# Reading a nanobody interface on RnfG

The surface this binder covers consists of a strand, the loop that follows it and part of a nearby helix. It belongs to the electron transport complex protein RnfG from Pseudomonadota, and the binder is a 124-residue nanobody. All structures and binding effects here are computed, not measured.

Target: MANFISTYTLKGYNGYIGVLIGIAPDNRQLLGVRVLNHKETPGLGDKIERRVSAWIEDFRGHSLQSRRFQVKKDGGDFDAFTGATITPRAVTELVGKTLQDWQDHQENHHGR

Starting nanobody: EVQLVESGGGLVRAGGSLRLSCAASLRTSSFSNLAMGWFRQDPGKEREFVAAIGWSDGTTSYPDSVKGRFTISKDNARNAVYLQMNNLKPEDTAVYYCAVLIVNISRGDLKIYWGQGTQVTVSS

The predicted pose of the binder on its target:
Amino acid sequence: MANFISTYTLKGYNGYIGVLIGIAPDNRQLLGVRVLNHKETPGLGDKIERRVSAWIEDFRGHSLQSRRFQVKKDGGDFDAFTGATITPRAVTELVGKTLQDWQDHQENHHGR
Amino acid sequence: EVQLVESGGGLVRAGGSLRLSCAASLRTSSFSNLAMGWFRQDPGKEREFVAAIGWSDGTTSYPDSVKGRFTISKDNARNAVYLQMNNLKPEDTAVYYCAVLIVNISRGDLKIYWGQGTQVTVSS
């Protein structure tokens, strides 16, 4: 059964960004990421919204094994926006941390 | 269950300062992504993020509208956060709500617990 995790980051350019993260039944692969709410600047940080840009769709199908969840400027595998690195960095790092915390929780509760 | 007690609101002239306080009855069990902070609300509008502090790492966060004027701090021993609001402007007038943000790792759900709100009024 797939799992959907609601969470947030405080590290957006304008602070709070709420997100929903879908994780496949294998507890490793992303089904997708969607932004629930934010106060990001139109034309810059709001590109995290699927309605504004396809950027958020780049998470689909990846896992901690297939991608380093950092923006390329930080040595990772995900693009930032032209002229705006803070917000895509925040979301990318949040997704990676959430995957890691989820996997750690599953291993602890499944007797590994 | 989280209970929140806020204080420190009031009436102040533009350019003045107020300090808000919030204490939480907080059980420190296994939570990912725990933070405390402040939101504010004008009548008929959605609540607007004002400030927050990560409980374990102390990371602070502010929107541009308050950066440089507001400072959030915490006291882990008292399970409390404080919002120092300086150089207040009429547009800062709102009800200010303390909030605790918790993600339960077992269920993967974000819950936000709200205080009762305290009125801040900034007169010109």

Numbering runs sequentially along each chain, not by an antibody scheme. Every replacement is in the binder, and each design is compared with the working design, the best so far.

## Design 1: serine 106 to aspartate, aspartate 109 to glutamine

Suppose these CDR3 replacements were present. Would the nanobody become a poorer binder?

Result: No, it is predicted to be a better one, and this becomes the working design.

Asp106 keeps serine's hydrogen bond to target His105, and position 109 still only grazes target Ser6. Elsewhere, binder Asn33 gains a hydrogen bond to target Tyr8, while binder Ile105 leaves target Asp101. These small changes do not clearly explain the gain.

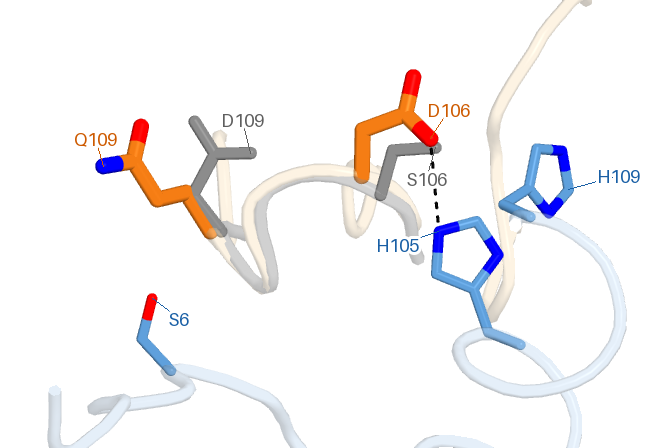
Serine 106 to aspartate and aspartate 109 to glutamine, with old side chains gray, new ones orange, and target Ser6, His105 and His109 blue. The close-ups each come from a single predicted structure, whose polar contacts are dashed; the text counts only contacts that most of the models share.

## Design 2: asparagine 33 to histidine, glycine 108 to glutamine

What is the impact of this pair on binding strength?

Result: Predicted strength falls sharply.

In CDR1, Asn33 packs against target Tyr8 and hydrogen-bonds to its side chain and backbone. In CDR3, Gly108 pairs backbone to backbone with target Ser6. The variant has no reliable pose, so we cannot tell which contact gives way.

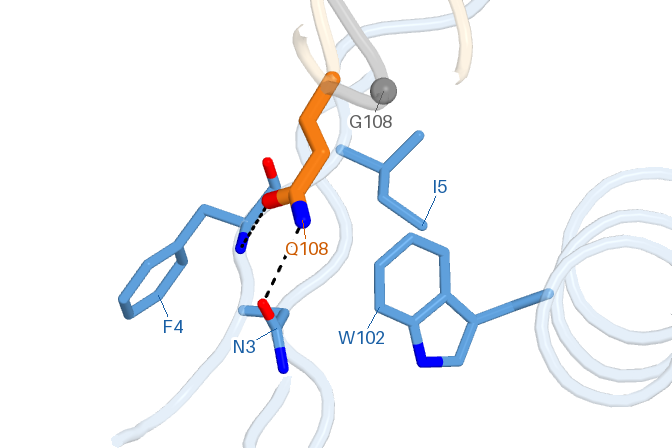
Glycine 108 to glutamine, with target Phe4, Ile5 and Trp102.

## Design 3: aspartate 106 to asparagine, glycine 108 to tyrosine

If we swap these in, does the binder hold on any differently?

Result: Not really; the predicted hold is about the same, and the working design stays.

Tyr108 keeps the backbone bond and lays its ring against target Ile5, Trp102 and His105, while binder Gln109 gains hydrogen bonds to target Phe4 and Ser6. However, Asn106 loses the hydrogen bond to target His105, and binder Ile105 stops packing there. Gains and losses may cancel.

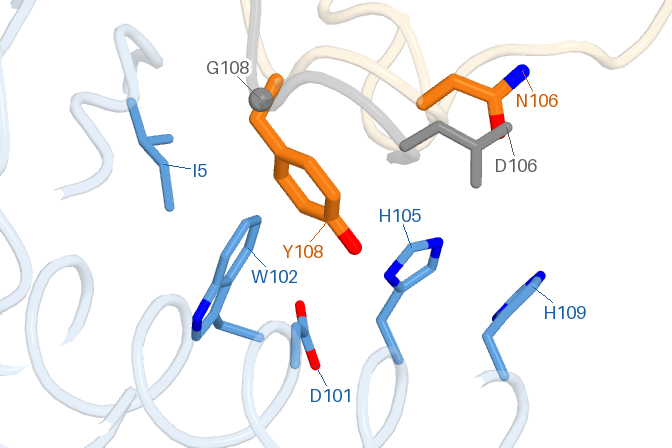
Aspartate 106 to asparagine and glycine 108 to tyrosine, with target Ile5, Trp102 and His105.

## Design 4: asparagine 33 to valine, serine 61 to phenylalanine

Do these replacements reduce binding?

Result: Yes, greatly, according to the prediction.

No convincing pose emerges. Valine cannot make Asn33's side-chain hydrogen bonds. In CDR2, Ser61 sits against target Leu10 and bonds to its backbone, where a phenyl ring may be too bulky.

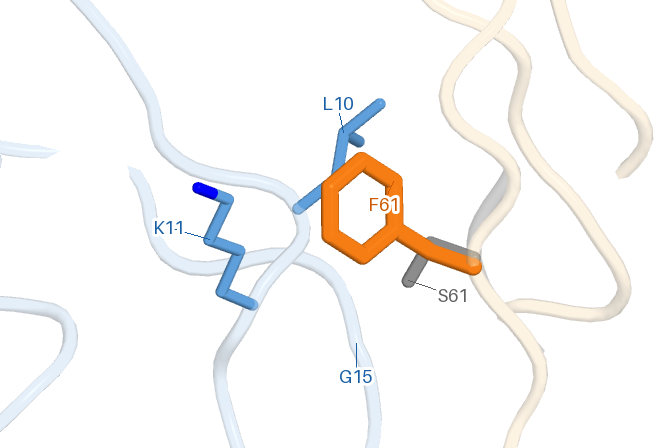
Serine 61 to phenylalanine, laid onto the earlier pose, with target Leu10, Lys11 and Gly15.

## Design 5: alanine 52 to threonine, valine 103 to tyrosine

Does this pair do anything to binding at all?

Result: Yes, it severely weakens modelled binding.

Ala52 in CDR2 rests on target Leu10, and Val103 in CDR3 on target Thr7 and Tyr8. Both replacements add bulk at existing contacts, so crowding is plausible, though no dependable pose confirms it.

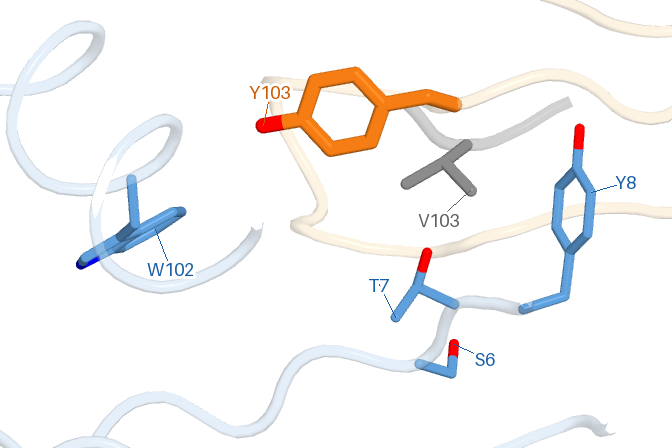
Valine 103 to tyrosine, laid onto the earlier pose, with target Thr7, Tyr8 and Trp102.

## Design 6: isoleucine 105 to glycine, glycine 108 to tyrosine

Do these CDR3 replacements compromise binding relative to the working design?

Result: No, they are a predicted improvement, and both carry forward.

Gly105 gives up isoleucine's packing on target His105, but Tyr108 covers target Ile5, Asp101, Trp102 and His105. Binder Gln109 bonds to target Phe4 and Ser6, and binder Asp106 now bonds to His105 through its backbone. Tyrosine brought no net gain in design 3, so context seems to matter: glycine may make room for the ring, or keeping Asp106 may help.

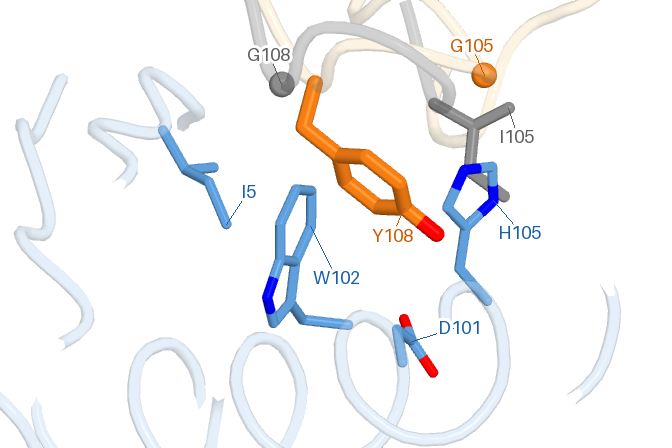
Isoleucine 105 to glycine and glycine 108 to tyrosine, with target Ile5, Asp101, Trp102 and His105.

## Design 7: alanine 35 to valine, glycine 105 to threonine

Suppose the nanobody carried these. Would it be a poorer binder?

Result: Yes, a far poorer one is predicted.

Ala35 in CDR1 touches target Tyr8 and hydrogen-bonds to it through its own backbone. Valine might disturb that close approach, or threonine might crowd binder Tyr108. The pose is too uncertain to say.

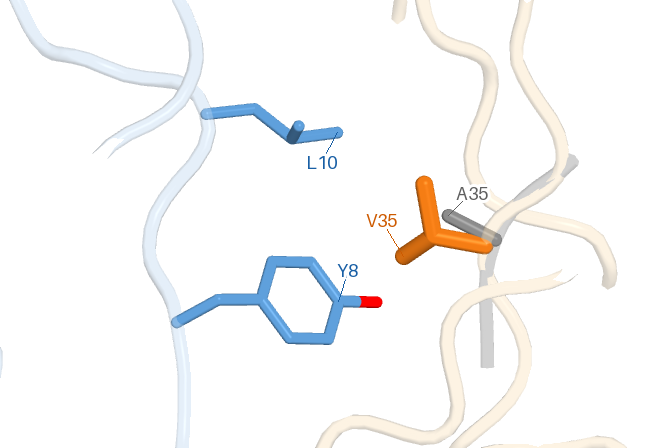
Alanine 35 to valine, laid onto the earlier pose, with target Tyr8 and Leu10.

## Design 8: tyrosine 108 to glycine, glutamine 109 to arginine

How do these affect binding strength?

Result: Computed strength drops steeply.

Glycine removes the ring spanning the target's strand and helix, and arginine alters the residue bonding to target Phe4 and Ser6. No trustworthy pose remains. Earlier designs tolerate Gly108, but they also have Ile105 to touch the helix.

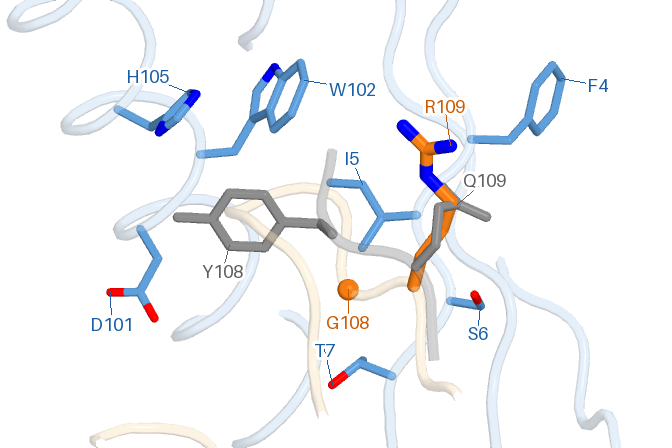
Tyrosine 108 to glycine and glutamine 109 to arginine, laid onto the earlier pose, with target Phe4, Ser6 and Trp102.

## Design 9: isoleucine 53 to tyrosine, serine 61 to glycine

With these CDR2 replacements swapped in, does the hold change?

Result: Yes, the binder is predicted to hold on better, and this becomes the working design.

Ile53 makes no steady contact, and Tyr53 only brushes target Leu10. Gly61 gives up serine's hydrogen bond and packing at Leu10, yet binder Thr59 now packs on target Leu10 and Lys11. Perhaps CDR2 settles more comfortably, but neither replacement can claim the credit alone.

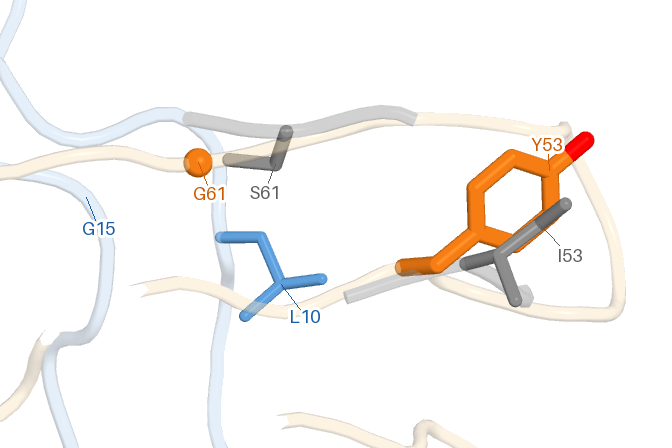
Isoleucine 53 to tyrosine and serine 61 to glycine, with target Leu10 and Gly15.

## Design 10: leucine 101 to phenylalanine, tyrosine 108 to glutamate

Does this pair reduce binding?

Result: Yes, a large reduction is predicted.

Binder Leu101, in CDR3, packs on target Tyr8 and Tyr16, where phenylalanine may not fit. Glutamate trades Tyr108's ring for a negative charge that could repel target Asp101. Without a credible pose, both remain inferences.

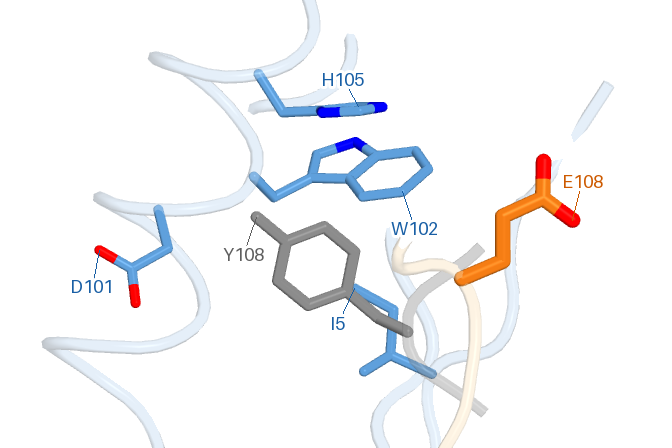
Tyrosine 108 to glutamate, laid onto the earlier pose, with target Ile5, Asp101 and Trp102.

## Design 11: alanine 35 to tyrosine, arginine 107 to serine

Do these do anything to binding?

Result: Yes, predicted binding is much weaker.

The model finds no firm pose. Since Arg107 in CDR3 has no steady target contact, suspicion falls on the large ring replacing Ala35 beside target Tyr8.

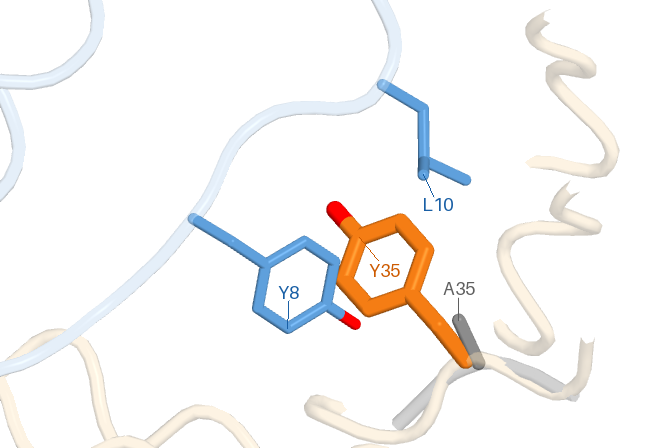
Alanine 35 to tyrosine, laid onto the earlier pose, with target Tyr8 and Leu10.

## Design 12: threonine 60 to isoleucine, leucine 110 to valine

Is binding compromised relative to the working design?

Result: Yes, heavily, in the prediction.

In CDR2, position 60 loses only a faint touch on target Leu10. In CDR3, the shorter Val110 no longer reaches target Tyr8 and loses the backbone pairing with target Ser6. Binder Asp106 also releases target His105. Leucine's reach probably matters.

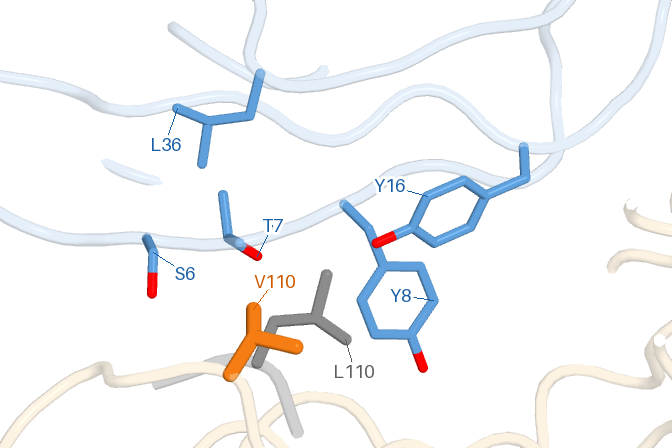
Leucine 110 to valine, with target Ser6, Thr7 and Tyr8.

## Design 13: leucine 101 to valine, aspartate 106 to tyrosine

Suppose both were present. Would binding be poorer?

Result: Yes, it is expected to be far poorer.

Valine may fall short of target Tyr8 and Tyr16, while tyrosine adds bulk where Asp106 bonds to target His105. No reliable pose separates these possibilities.

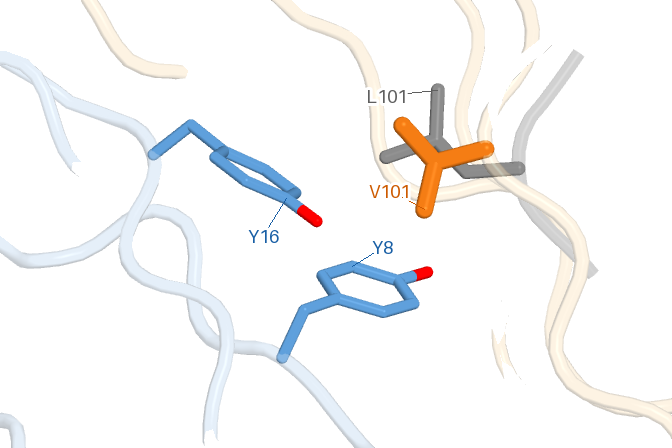
Leucine 101 to valine, with target Tyr8 and Tyr16.

## Design 14: leucine 34 to proline, tyrosine 108 to histidine

What is the impact on binding strength here?

Result: Predicted strength decreases greatly.

The pose shifts. His108 merely grazes target Ile5 and Ser6, losing tyrosine's helix packing and backbone bond. Position 34 in CDR1 hardly touches target Tyr8 either way, but neighbouring Ala35 loses its bond to Tyr8, perhaps because proline constrains the backbone.

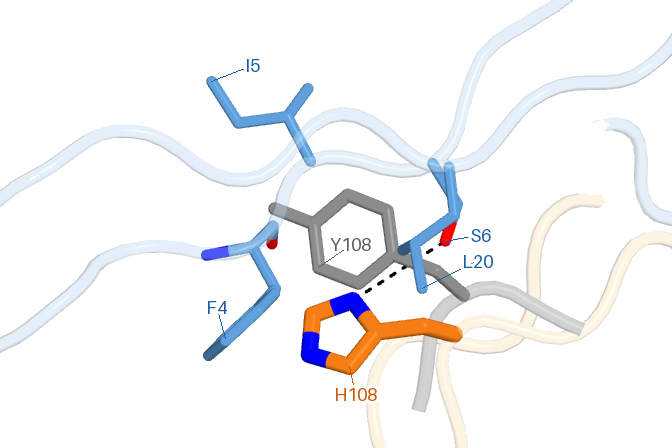
Tyrosine 108 to histidine, with the old binder laid onto the new pose beside target Phe4, Ile5 and Ser6.

## Design 15: valine 103 to proline, aspartate 106 to asparagine

If we swap in this pair, does the binder hold differently?

Result: Yes, its modelled hold is far weaker.

Pro103 still packs on target Thr7 and Tyr8, but the pose moves. Asn106 pairs with target Phe4, and binder Asn104 replaces Tyr108 as a backbone partner of target Ser6. Tyr108 also leaves target Ile5 and Asp101 for Phe4. CDR3 appears to have slipped along the strand.

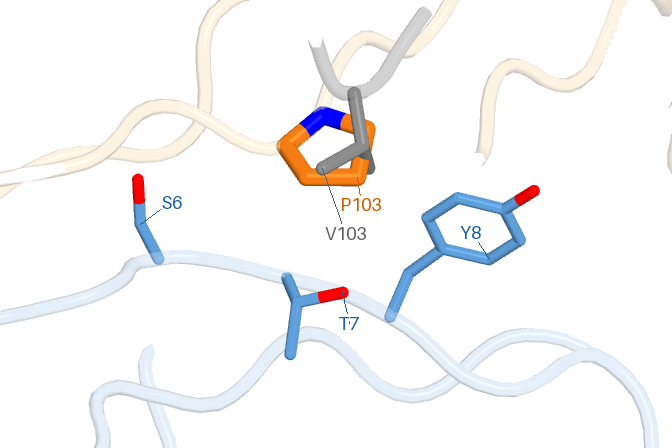
Valine 103 to proline, with target Ser6, Thr7 and Tyr8.

## Design 16: asparagine 33 to leucine, glycine 105 to aspartate

Do these replacements reduce binding?

Result: Yes, predicted binding falls a long way.

Leucine is close to asparagine in size but cannot make its hydrogen bond to target Tyr8. Aspartate adds a charge near the helix carrying target Asp101. Either could be responsible, and no clear pose emerges.

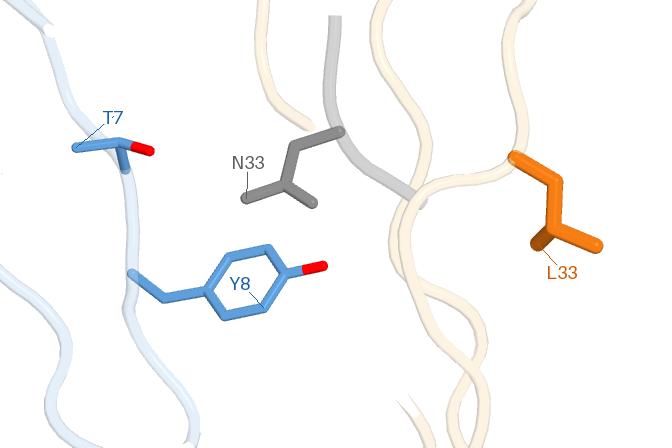
Asparagine 33 to leucine, laid onto the earlier pose, with target Thr7 and Tyr8.

## Design 17: valine 103 to serine, leucine 110 to glutamine

Does this pair affect binding at all?

Result: Yes, it is predicted to weaken it greatly.

Ser103 gains a hydrogen bond to target Thr7, and Gln110 bonds to Thr7's backbone and target Tyr16. Yet both stop packing on Thr7, and binder Tyr108 leaves target Asp101. New hydrogen bonds apparently cannot repay lost nonpolar contact, perhaps because polar groups must shed water to make them.

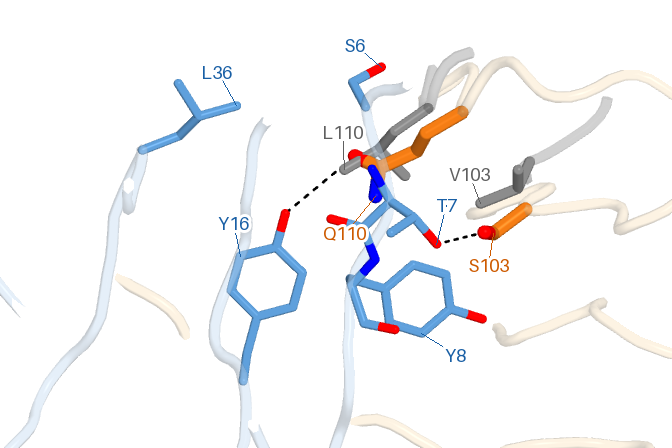
Valine 103 to serine and leucine 110 to glutamine, with target Thr7, Tyr8 and Tyr16.

## What this target wants

The best overall is design 9, predicted to bind far better than the start. It carries Tyr53, Gly61, Gly105, Asp106, Tyr108 and Gln109.

Final nanobody: EVQLVESGGGLVRAGGSLRLSCAASLRTSSFSNLAMGWFRQDPGKEREFVAAYGWSDGTTGYPDSVKGRFTISKDNARNAVYLQMNNLKPEDTAVYYCAVLIVNGDRYQLKIYWGQGTQVTVSS

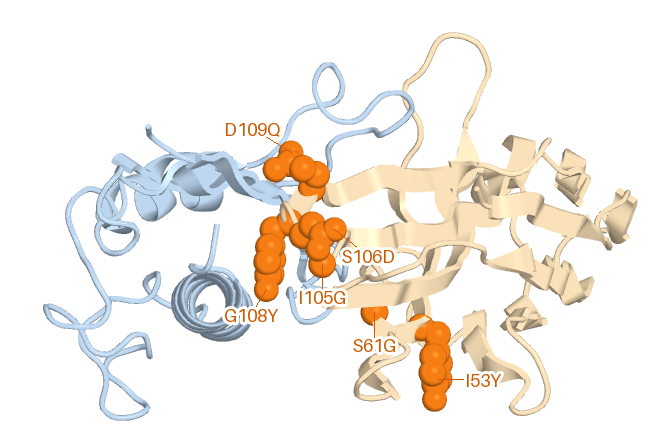
The final complex, target pale blue and binder pale orange, with side chains that differ from the start as orange spheres.

The predictions favor a binder that pairs its backbone with target Ser6 through positions 108 and 110. Around target Tyr8, they favor medium-sized nonpolar side chains at binder 101, 103 and 110, a small alanine at 35 and a hydrogen-bonding asparagine at 33. Against the target's helix, they favor Tyr108 accompanied by Gly105 and Asp106.

Near target Leu10, small residues at binder 52 and 61 fare best, with Thr59 supplying packing. In the final model, binder Asp57 also forms a salt bridge with target Lys11, and framework Phe49, Asp64 and Lys67 engage the target loop from Tyr13 to Tyr16.

The predictions disfavor bulk at 35, 52 or 61, proline at 34 or 103, polar substitutes at 103 and 110, and losing Tyr108 once Gly105 is present. Because replacements always come in pairs, each single-position preference remains an inference.